Editing a minibinder against a heme NO-binding domain-containing protein

The target is a heme NO-binding domain-containing protein from the TACK group.

Target sequence: MTMEADVKVGFLYKIISAIYQAIYREIGDDAWEILWKSGEILFDCIKDEVPVSKDMKLEDAISNLSRYIRATHIVRDINYIIDREKRAIEYQISFLIPLRYERREEAGPIYIFSSLFVALMNYLGYTVCKDREPRITEDNTLIERWRFKSKS

Starting minibinder: MVEKLLELYEQYINVEEGDSERMRELFAQMREIIRNMTPEEIQEFFKRAEEMGRELVENFDNEDDKEIANITIRAAFAMMRLRRVAEKLQ

A model of the two together, with the target as the first chain:
């Protein structure tokens, strides 16, 4: 990724953060619900381009979405680990810039891609819950673990 | 101090959606208690909070409950933030 592209992505993150903070100031923690709805909307916008269909296997859908996001160059990298025995997925999303999460109004935008993957799983017929406390590594990788089960 | 912090933590993760003033008040109280806790007390709190989280996830596995899913999400992010507060005591 070129230096010019890195500047553009950095500014895009600042715009997203500013929008979320403005929403947070108006409605508080209800802004979090808006974040998750934005993931659903984004998924609907891109699902044919990824591609994803409702009968796709979970592993194939996650792989396709990860490849799609990597191709945009909006993140440094995306990796995942599926633990089928425990019905859990760990996502590892590496960002291009340092992440801010000490204040609640700053933390929401970190999870835009998490909301997108949750929307994917809901689309495939899964309900998810947070299995573990997320953490952020020194190299700006967000590590989070989700448990899942079929709605039907 | 551990028991009081656990009480506030449970209240925090169960705050009614939209009541951000209540959430802010509870978090401020939790932050103040952590500042007055020993490292051993802080470790005990996080162990017990993790146990609470595992019980929530177990209930999710046994029940189809969107509320439990939402609470686990809030709990996980609260834990991350509280751990950051504890680290900043340096």
């Amino acid at each position: 990724m070129t230096m010019e592209a890195d500047v553009k992505v950095g500014f895009l993150y600042k715009i997203i953060s500013a929008i979320y903070q403005a929403i947070y100031r108006e409605i508080g923690d209800d802004a979090w619900e808006i974040l998750w709805k934005s993931g659903e909307i984004l998924f609907d916008c891109i699902k044919d381009e990824v591609p994803v269909s409702k009968d796709m296997k979970l592993e194939d859908a996650i792989s396709n979405l990860s490849r799609y996001i990597r191709a945009t160059h909006i993140v440094r990298d995306i990796n995942y680990i599926i633990d089928r025995e425990k019905r859990a997925i760990e996502y590892q999303i590496s960002f291009l810039i340092p992440l801010r999460y000490e204040r609640r109004e700053e933390a929401g935008p970190i999870y835009i891609f998490s909301s997108l993957f949750v929307a994917l799983m809901n689309y495939l017929g899964y309900t998810v819950c947070k299995d573990r406390e997320p953490r952020i590594t020194e190299d700006n990788t967000l590590i989070e673990r989700w448990r899942f089960k079929s709605k039907s | 101090m551990v028991e009081k912090l656990l009480e506030l933590y449970e209240q925090y993760i169960n705050v009614e959606e939209g009541d951000s003033e209540r959430m802010r008040e509870l978090f401020a109280q939790m932050r103040e208690i952590i500042r007055n806790m020993t490292p051993e007390e802080i470790q005990e709190f996080f162990k017990r909070a993790e146990e609470m989280g595992r019980e929530l996830v177990e209930n999710f596995d046994n029940e189809d409950d969107k509320e439990i899913a939402n609470i686990t999400i809030r709990a996980a992010f609260a834990m991350m933030r509280l751990r950051r507060v504890a680290e900043k005591l340096q």

Nothing here is measured: every structure, and the effect of every edit, is a computed prediction.

Mutant 1. F60A is predicted to be damaging. In the starting design, F60 on binder helix 3 lies against target strand residues T127, V128, C129, R147 and K149, with a backbone hydrogen bond to K149. With alanine there, the binder cannot be placed reliably, so the new contacts are unknown. A methyl group probably covers too little of the surface that the ring occupies. The starting sequence remains the working design.

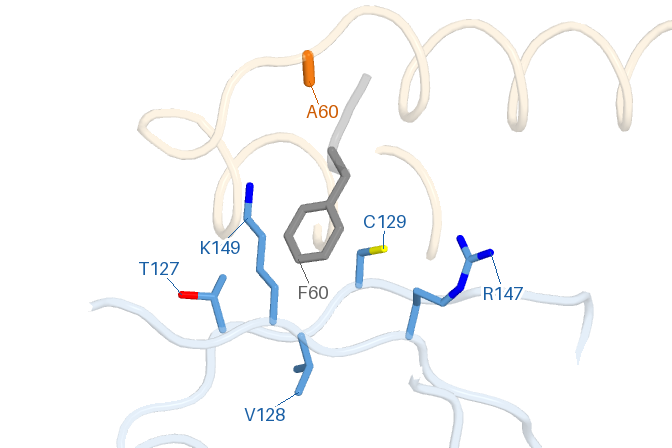
F60A overlaid on the earlier pose near target T127, V128, C129, R147 and K149, with the old side chain gray, the new one orange and target residues blue. Throughout, dashed lines are the polar contacts of just the one model drawn; a bond that most other predictions lack is treated as absent in the text.

Mutant 2. With R81H, the modelled interface improves. R81, on binder helix 4, rests against target R104, bringing two positive charges together. Histidine keeps that contact and adds a hydrogen bond to target Y111. Being shorter and mostly neutral, it plausibly relieves the repulsion while supplying a well-placed polar group. Elsewhere, binder S20 now meets target D29, and binder F77 reaches target K130. R81H enters the working design.

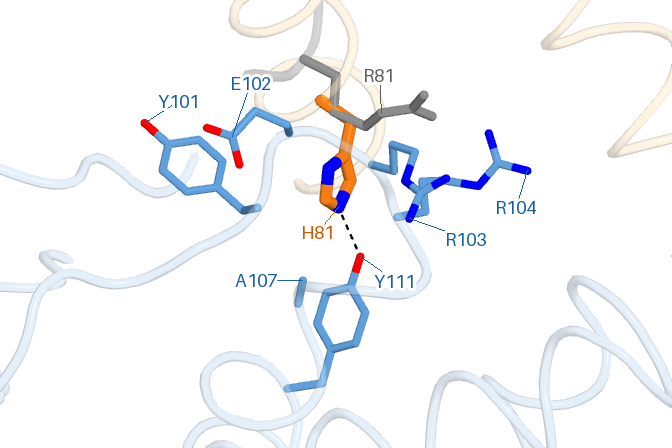
R81H among target Y101, E102, R103, R104, A107 and Y111.

Mutant 3. M79Q is computed to be unfavorable. Both methionine and glutamine at this helix 4 position touch target E133, but nearby packing thins: binder M80 loses target Y101, and binder R83 no longer lies closely against E133. The polar amide may unsettle how this stretch of helix sits, despite its similar length. M79 stays.

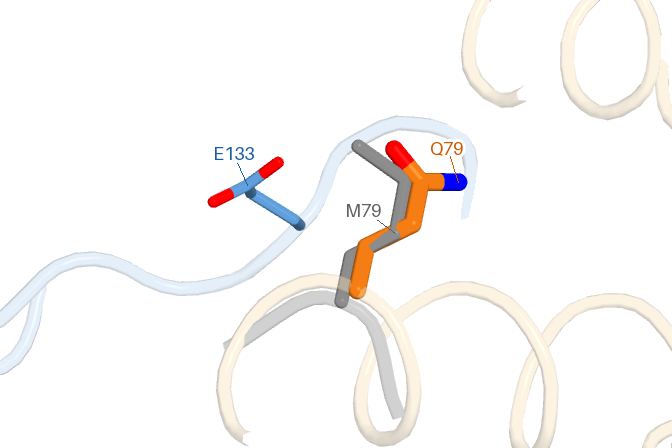
M79Q beside target E133.

Mutant 4. The F60L mutant is expected to be a much weaker binder than the working design. The phenylalanine it replaces covers target T127, V128, C129 and K149, and the leucine version yields no dependable arrangement of the two chains. Leucine is also hydrophobic, which suggests that the patch needs the breadth or flatness of the ring as well. The edit is dropped.

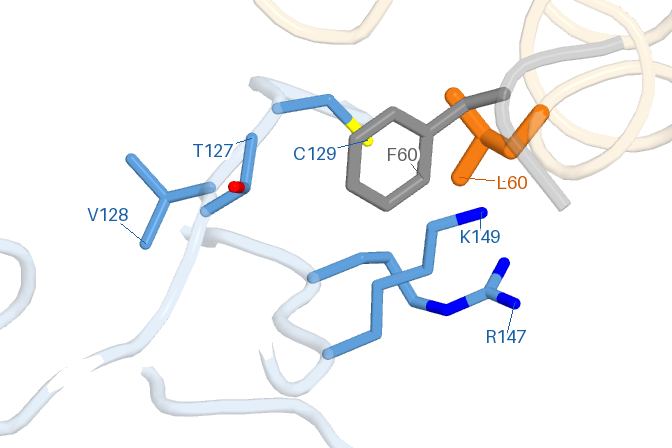
F60L overlaid on the earlier pose, with target T127, V128, C129, R147 and K149.

Mutant 5. D61N is predicted to be tolerated, with no clear change. D61, on binder helix 3, forms salt bridges with target R87 and R147. The similarly sized but neutral asparagine gives these up and only grazes target K149, while binder V57 loses its contact with R147. The salt bridges seem to add little overall, perhaps because charged groups must shed water to pair. The working design keeps D61.

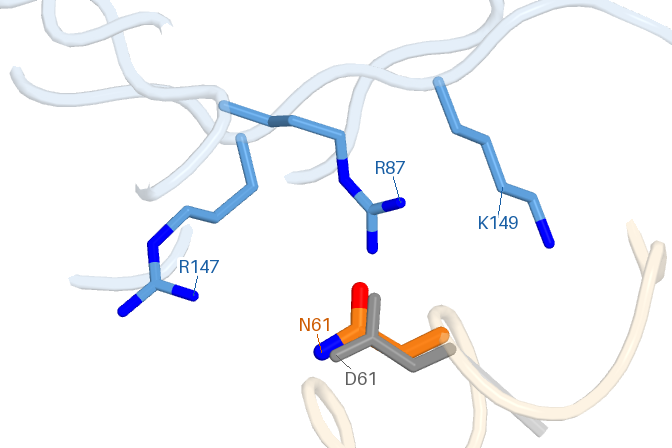
D61N with target R87, R147 and K149.

Mutant 6. Y12R makes the modelled interface deteriorate sharply. Y12, on binder helix 1, only brushes target D29 and R104, and the mutant has no trustworthy placement to compare. Such light contacts do not explain so large an effect. A positive charge near target R104 may be repelled, or the tyrosine may support the binder's own fold. Y12 is retained.

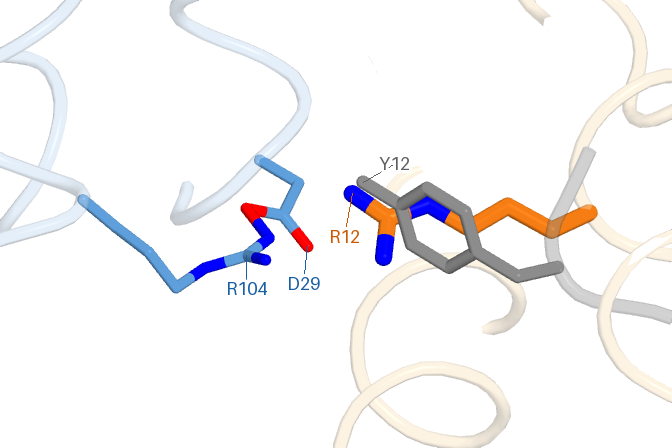
Y12R near target D29 and R104.

Mutant 7. The F77I mutant is predicted to bind worse. From helix 4, binder F77 reaches target W32, Y111, K130 and P134, whereas isoleucine holds on to W32 alone. The surroundings shift too: binder Y12 gains a hydrogen bond to target D29, and binder F60 and M80 pick up target F148 and Y111, respectively. Meanwhile binder S20 leaves target D29, and binder H81 loses its hydrogen bond to Y111. The gains apparently do not make up for replacing a broad ring with a smaller, branched side chain. F77 stays.

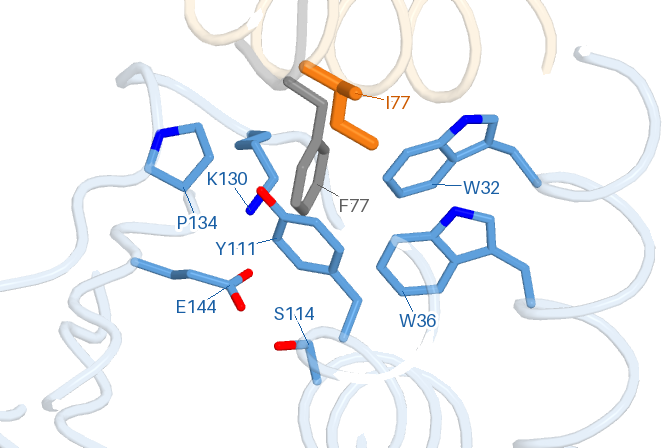
F77I among target W32, W36, Y111, S114, K130 and P134.

Mutant 8. F60A, this time in the working design that carries H81, is computed to be strongly unfavorable. The ring that spans target T127, V128, C129 and K149 is removed, and again no reliable complex emerges. The improvement on helix 4 evidently cannot stand in for this helix 3 contact. The edit is not kept.

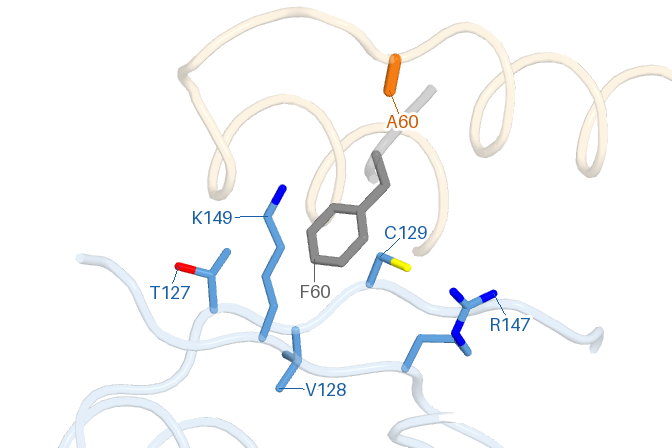
F60A overlaid on the earlier pose, beside target T127, V128, C129, R147 and K149.

Mutant 9. Y12K is predicted to be severely damaging. Tyrosine's glancing contacts with target D29 and R104 give way to a model in which the binder's position is uncertain. Lysine and arginine both add a positive charge and both remove an aromatic ring, so their shared outcome cannot separate repulsion by R104 from loss of the tyrosine itself. The working design is unchanged.

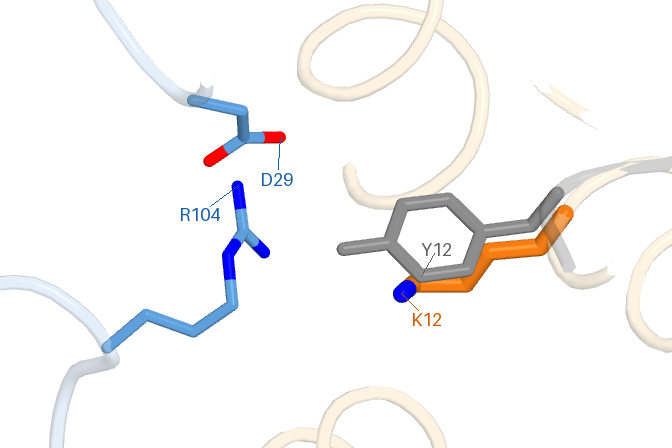
Y12K overlaid on the earlier pose, near target D29 and R104.

Mutant 10. G18A is computed to be roughly neutral. Glycine in this binder loop skims target D30 and E33, and alanine skims only D30. Binder Y12 gains a hydrogen bond to target R104 and binder F60 gains contact with target R147, without a clear net benefit. There appears to be room for a methyl group at this edge of the interface, but little for it to do. G18 stays.

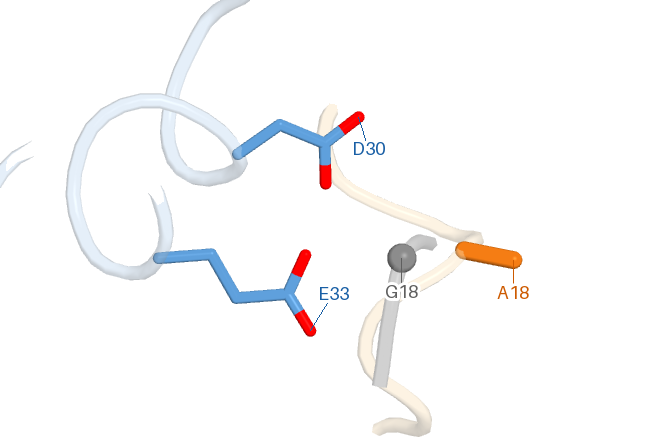
G18A next to target D30 and E33.

Mutant 11. With F27G, the design is expected to be a far weaker binder. F27, on binder helix 2, lies against target R104, and an aromatic face is generally a good partner for arginine's flat, charged end. The glycine mutant cannot be positioned with confidence. Glycine both removes the side chain and tends to destabilize helices, so lost contact and a looser fold may each contribute. F27 is kept.

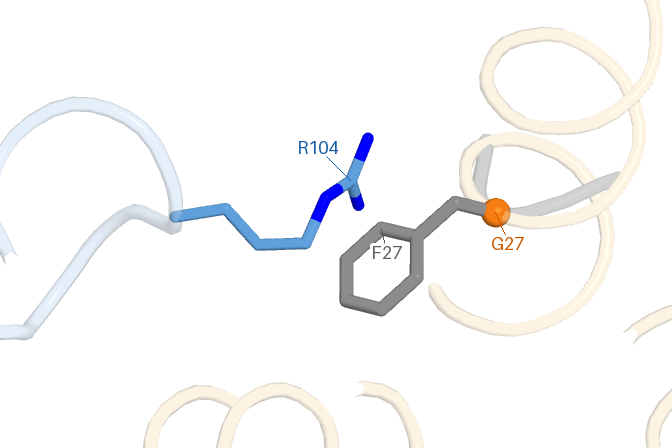
F27G overlaid on the earlier pose, with target R104.

Mutant 12. The modelled interface deteriorates greatly with F60E. A charged carboxylate replaces the ring lying over target T127, V128, C129 and K149, and no credible binding geometry results. The nearby positive charges of target R147 and K149 do not rescue it. Together with alanine and leucine, this points to a need for broad aromatic packing. F60 remains.

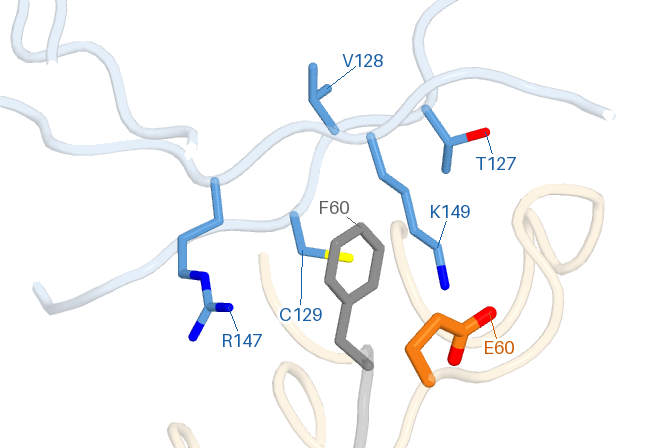
F60E with target T127, V128, C129, R147 and K149.

Mutant 13. D61S is predicted to be damaging. Serine removes the charge that pairs with target R87 and R147, and the resulting complex is too uncertain to read. Since neutral asparagine is tolerated, charge loss alone is an unlikely cause. Serine's shorter reach, or an effect on the local backbone, may matter more. The edit is set aside.

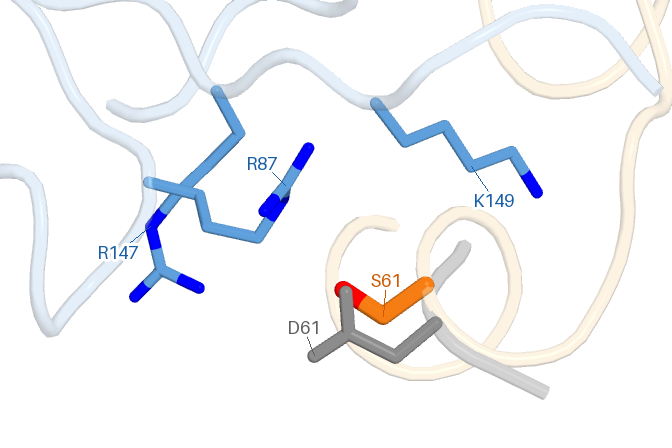
D61S near target R87, R147 and K149.

Mutant 14. D61M is predicted to be advantageous. Methionine trades the salt bridges with target R87 and R147 for packing against those same residues. Elsewhere, binder Y12 gains a hydrogen bond to target R104, and binder I73 meets target K130. Arginine offers a hydrocarbon stem as well as a charge, and a long, flexible side chain can settle along it. Reach may therefore count for more than charge here, which fits serine doing worse and asparagine matching aspartate. D61M joins R81H in the working design.

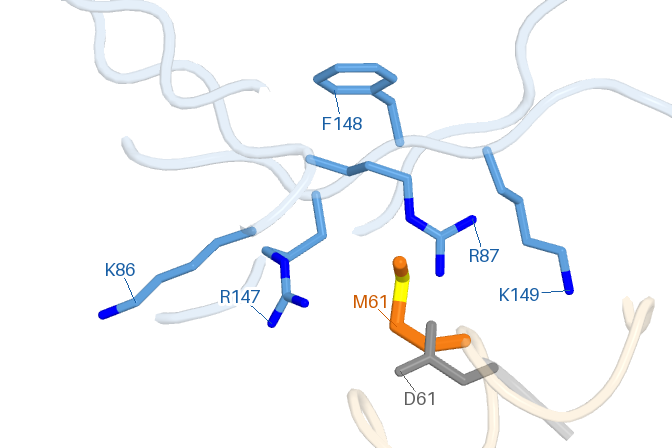
D61M among target K86, R87, R147, F148 and K149.

Mutant 15. V85L leaves the modelled interface about as good as before. V85, on binder helix 4, makes only marginal contact with target E102, and leucine finds no consistent partner on the target. The position seems too peripheral for the extra carbon to matter. The working design keeps valine.

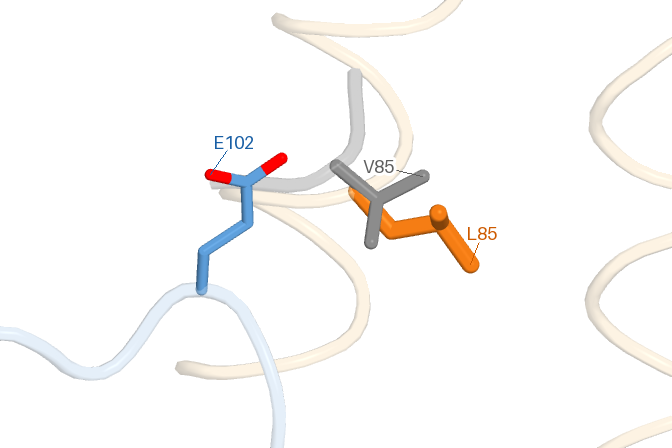
V85L beside target E102.

Mutant 16. The M80R mutant is predicted to bind worse. M80, on binder helix 4, sits against target Y101 and P134. Arginine keeps both and also touches target E133, though without a salt bridge. Other contacts go: binder Y12 loses its hydrogen bond to target R104, binder I73 leaves target W32, and binder H81 loses a hydrogen bond to the backbone of target Y101. A bulkier, charged group may fit poorly against the tyrosine and proline rings and nudge the binder out of line. M80 stays.

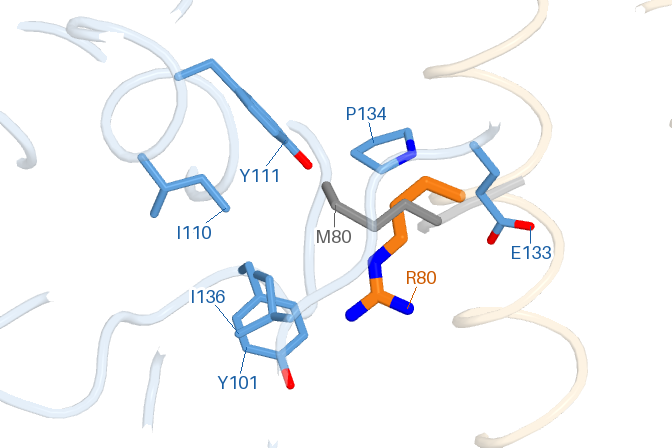
M80R with target Y101, I110, Y111, E133, P134 and I136.

Mutant 17. R83Y is computed to be highly unfavorable. R83, on binder helix 4, runs alongside target E133 and forms a salt bridge with it. Tyrosine cannot supply that charge, and the prediction does not settle on a reliable complex. This salt bridge may matter more than those given up at position 61, although the bulk of the ring could also be responsible. R83 is retained.

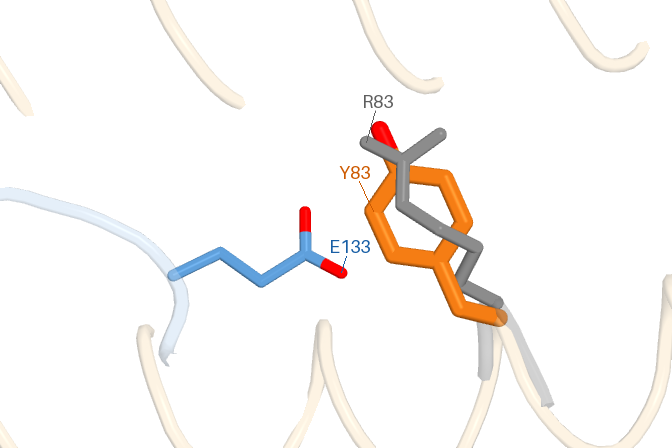
R83Y overlaid on the earlier pose, next to target E133.

Mutant 18. With G53H, the design is expected to be a stronger binder. G53, on binder helix 3, has no lasting contact with the target, while histidine reaches across to hydrogen bond with the backbone of target K130. Packing against K130 also shifts, with binder T72 gaining it and binder I73 losing it. The new hydrogen bond is a likely source of the benefit, and replacing glycine may also steady the helix. G53H is carried into the working design.

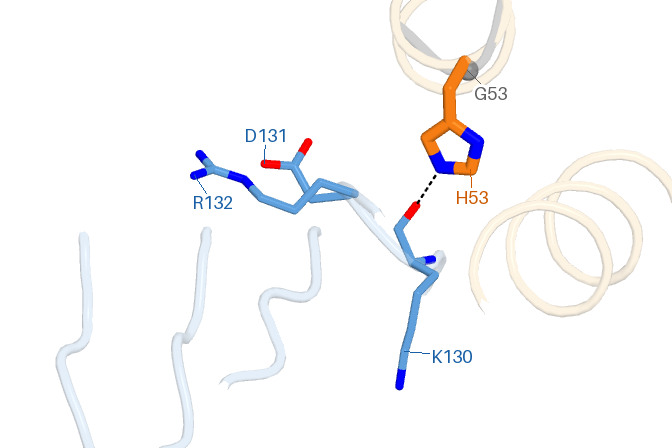
G53H near target K130, D131 and R132.

The best design overall carries G53H/D61M/R81H. It is predicted to bind far better than the starting design, and its interface is modelled with confidence.

Final sequence: MVEKLLELYEQYINVEEGDSERMRELFAQMREIIRNMTPEEIQEFFKRAEEMHRELVENFMNEDDKEIANITIRAAFAMMHLRRVAEKLQ

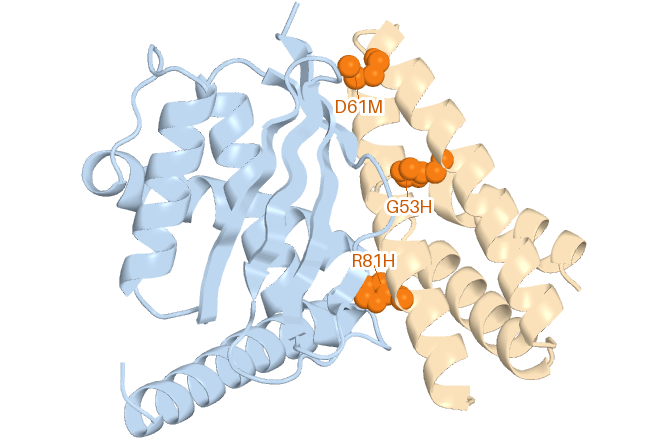
The whole final complex, with the target pale blue, the binder pale orange and the side chains changed by G53H/D61M/R81H as orange spheres.

Against this target, the predictions favor an interface carried mainly by binder helices 3 and 4, each with a broad aromatic side chain. F60 covers the target strands around T127, V128, C129 and K149, and F77 sits among target W32, Y111, K130 and P134. Around these rings, the predictions prefer methionine at binder position 61 against target R87 and R147, at 79 against target E133, and at 80 against target Y101 and P134. The favored polar residues have specific partners: binder H53 bonds to the backbone of target K130, binder H81 to target Y111 and the Y101 backbone, and binder R83 pairs with target E133. Near target R104, uncharged rings are preferred, namely binder Y12, F27 and H81.

The predictions argue against smaller or charged replacements for binder F60, isoleucine at 77, positive side chains at 12, 80 and 81, glycine at 27, serine at 61, glutamine at 79 and tyrosine at 83. Small edits at the fringe, at binder positions 18 and 85, are computed to make little difference.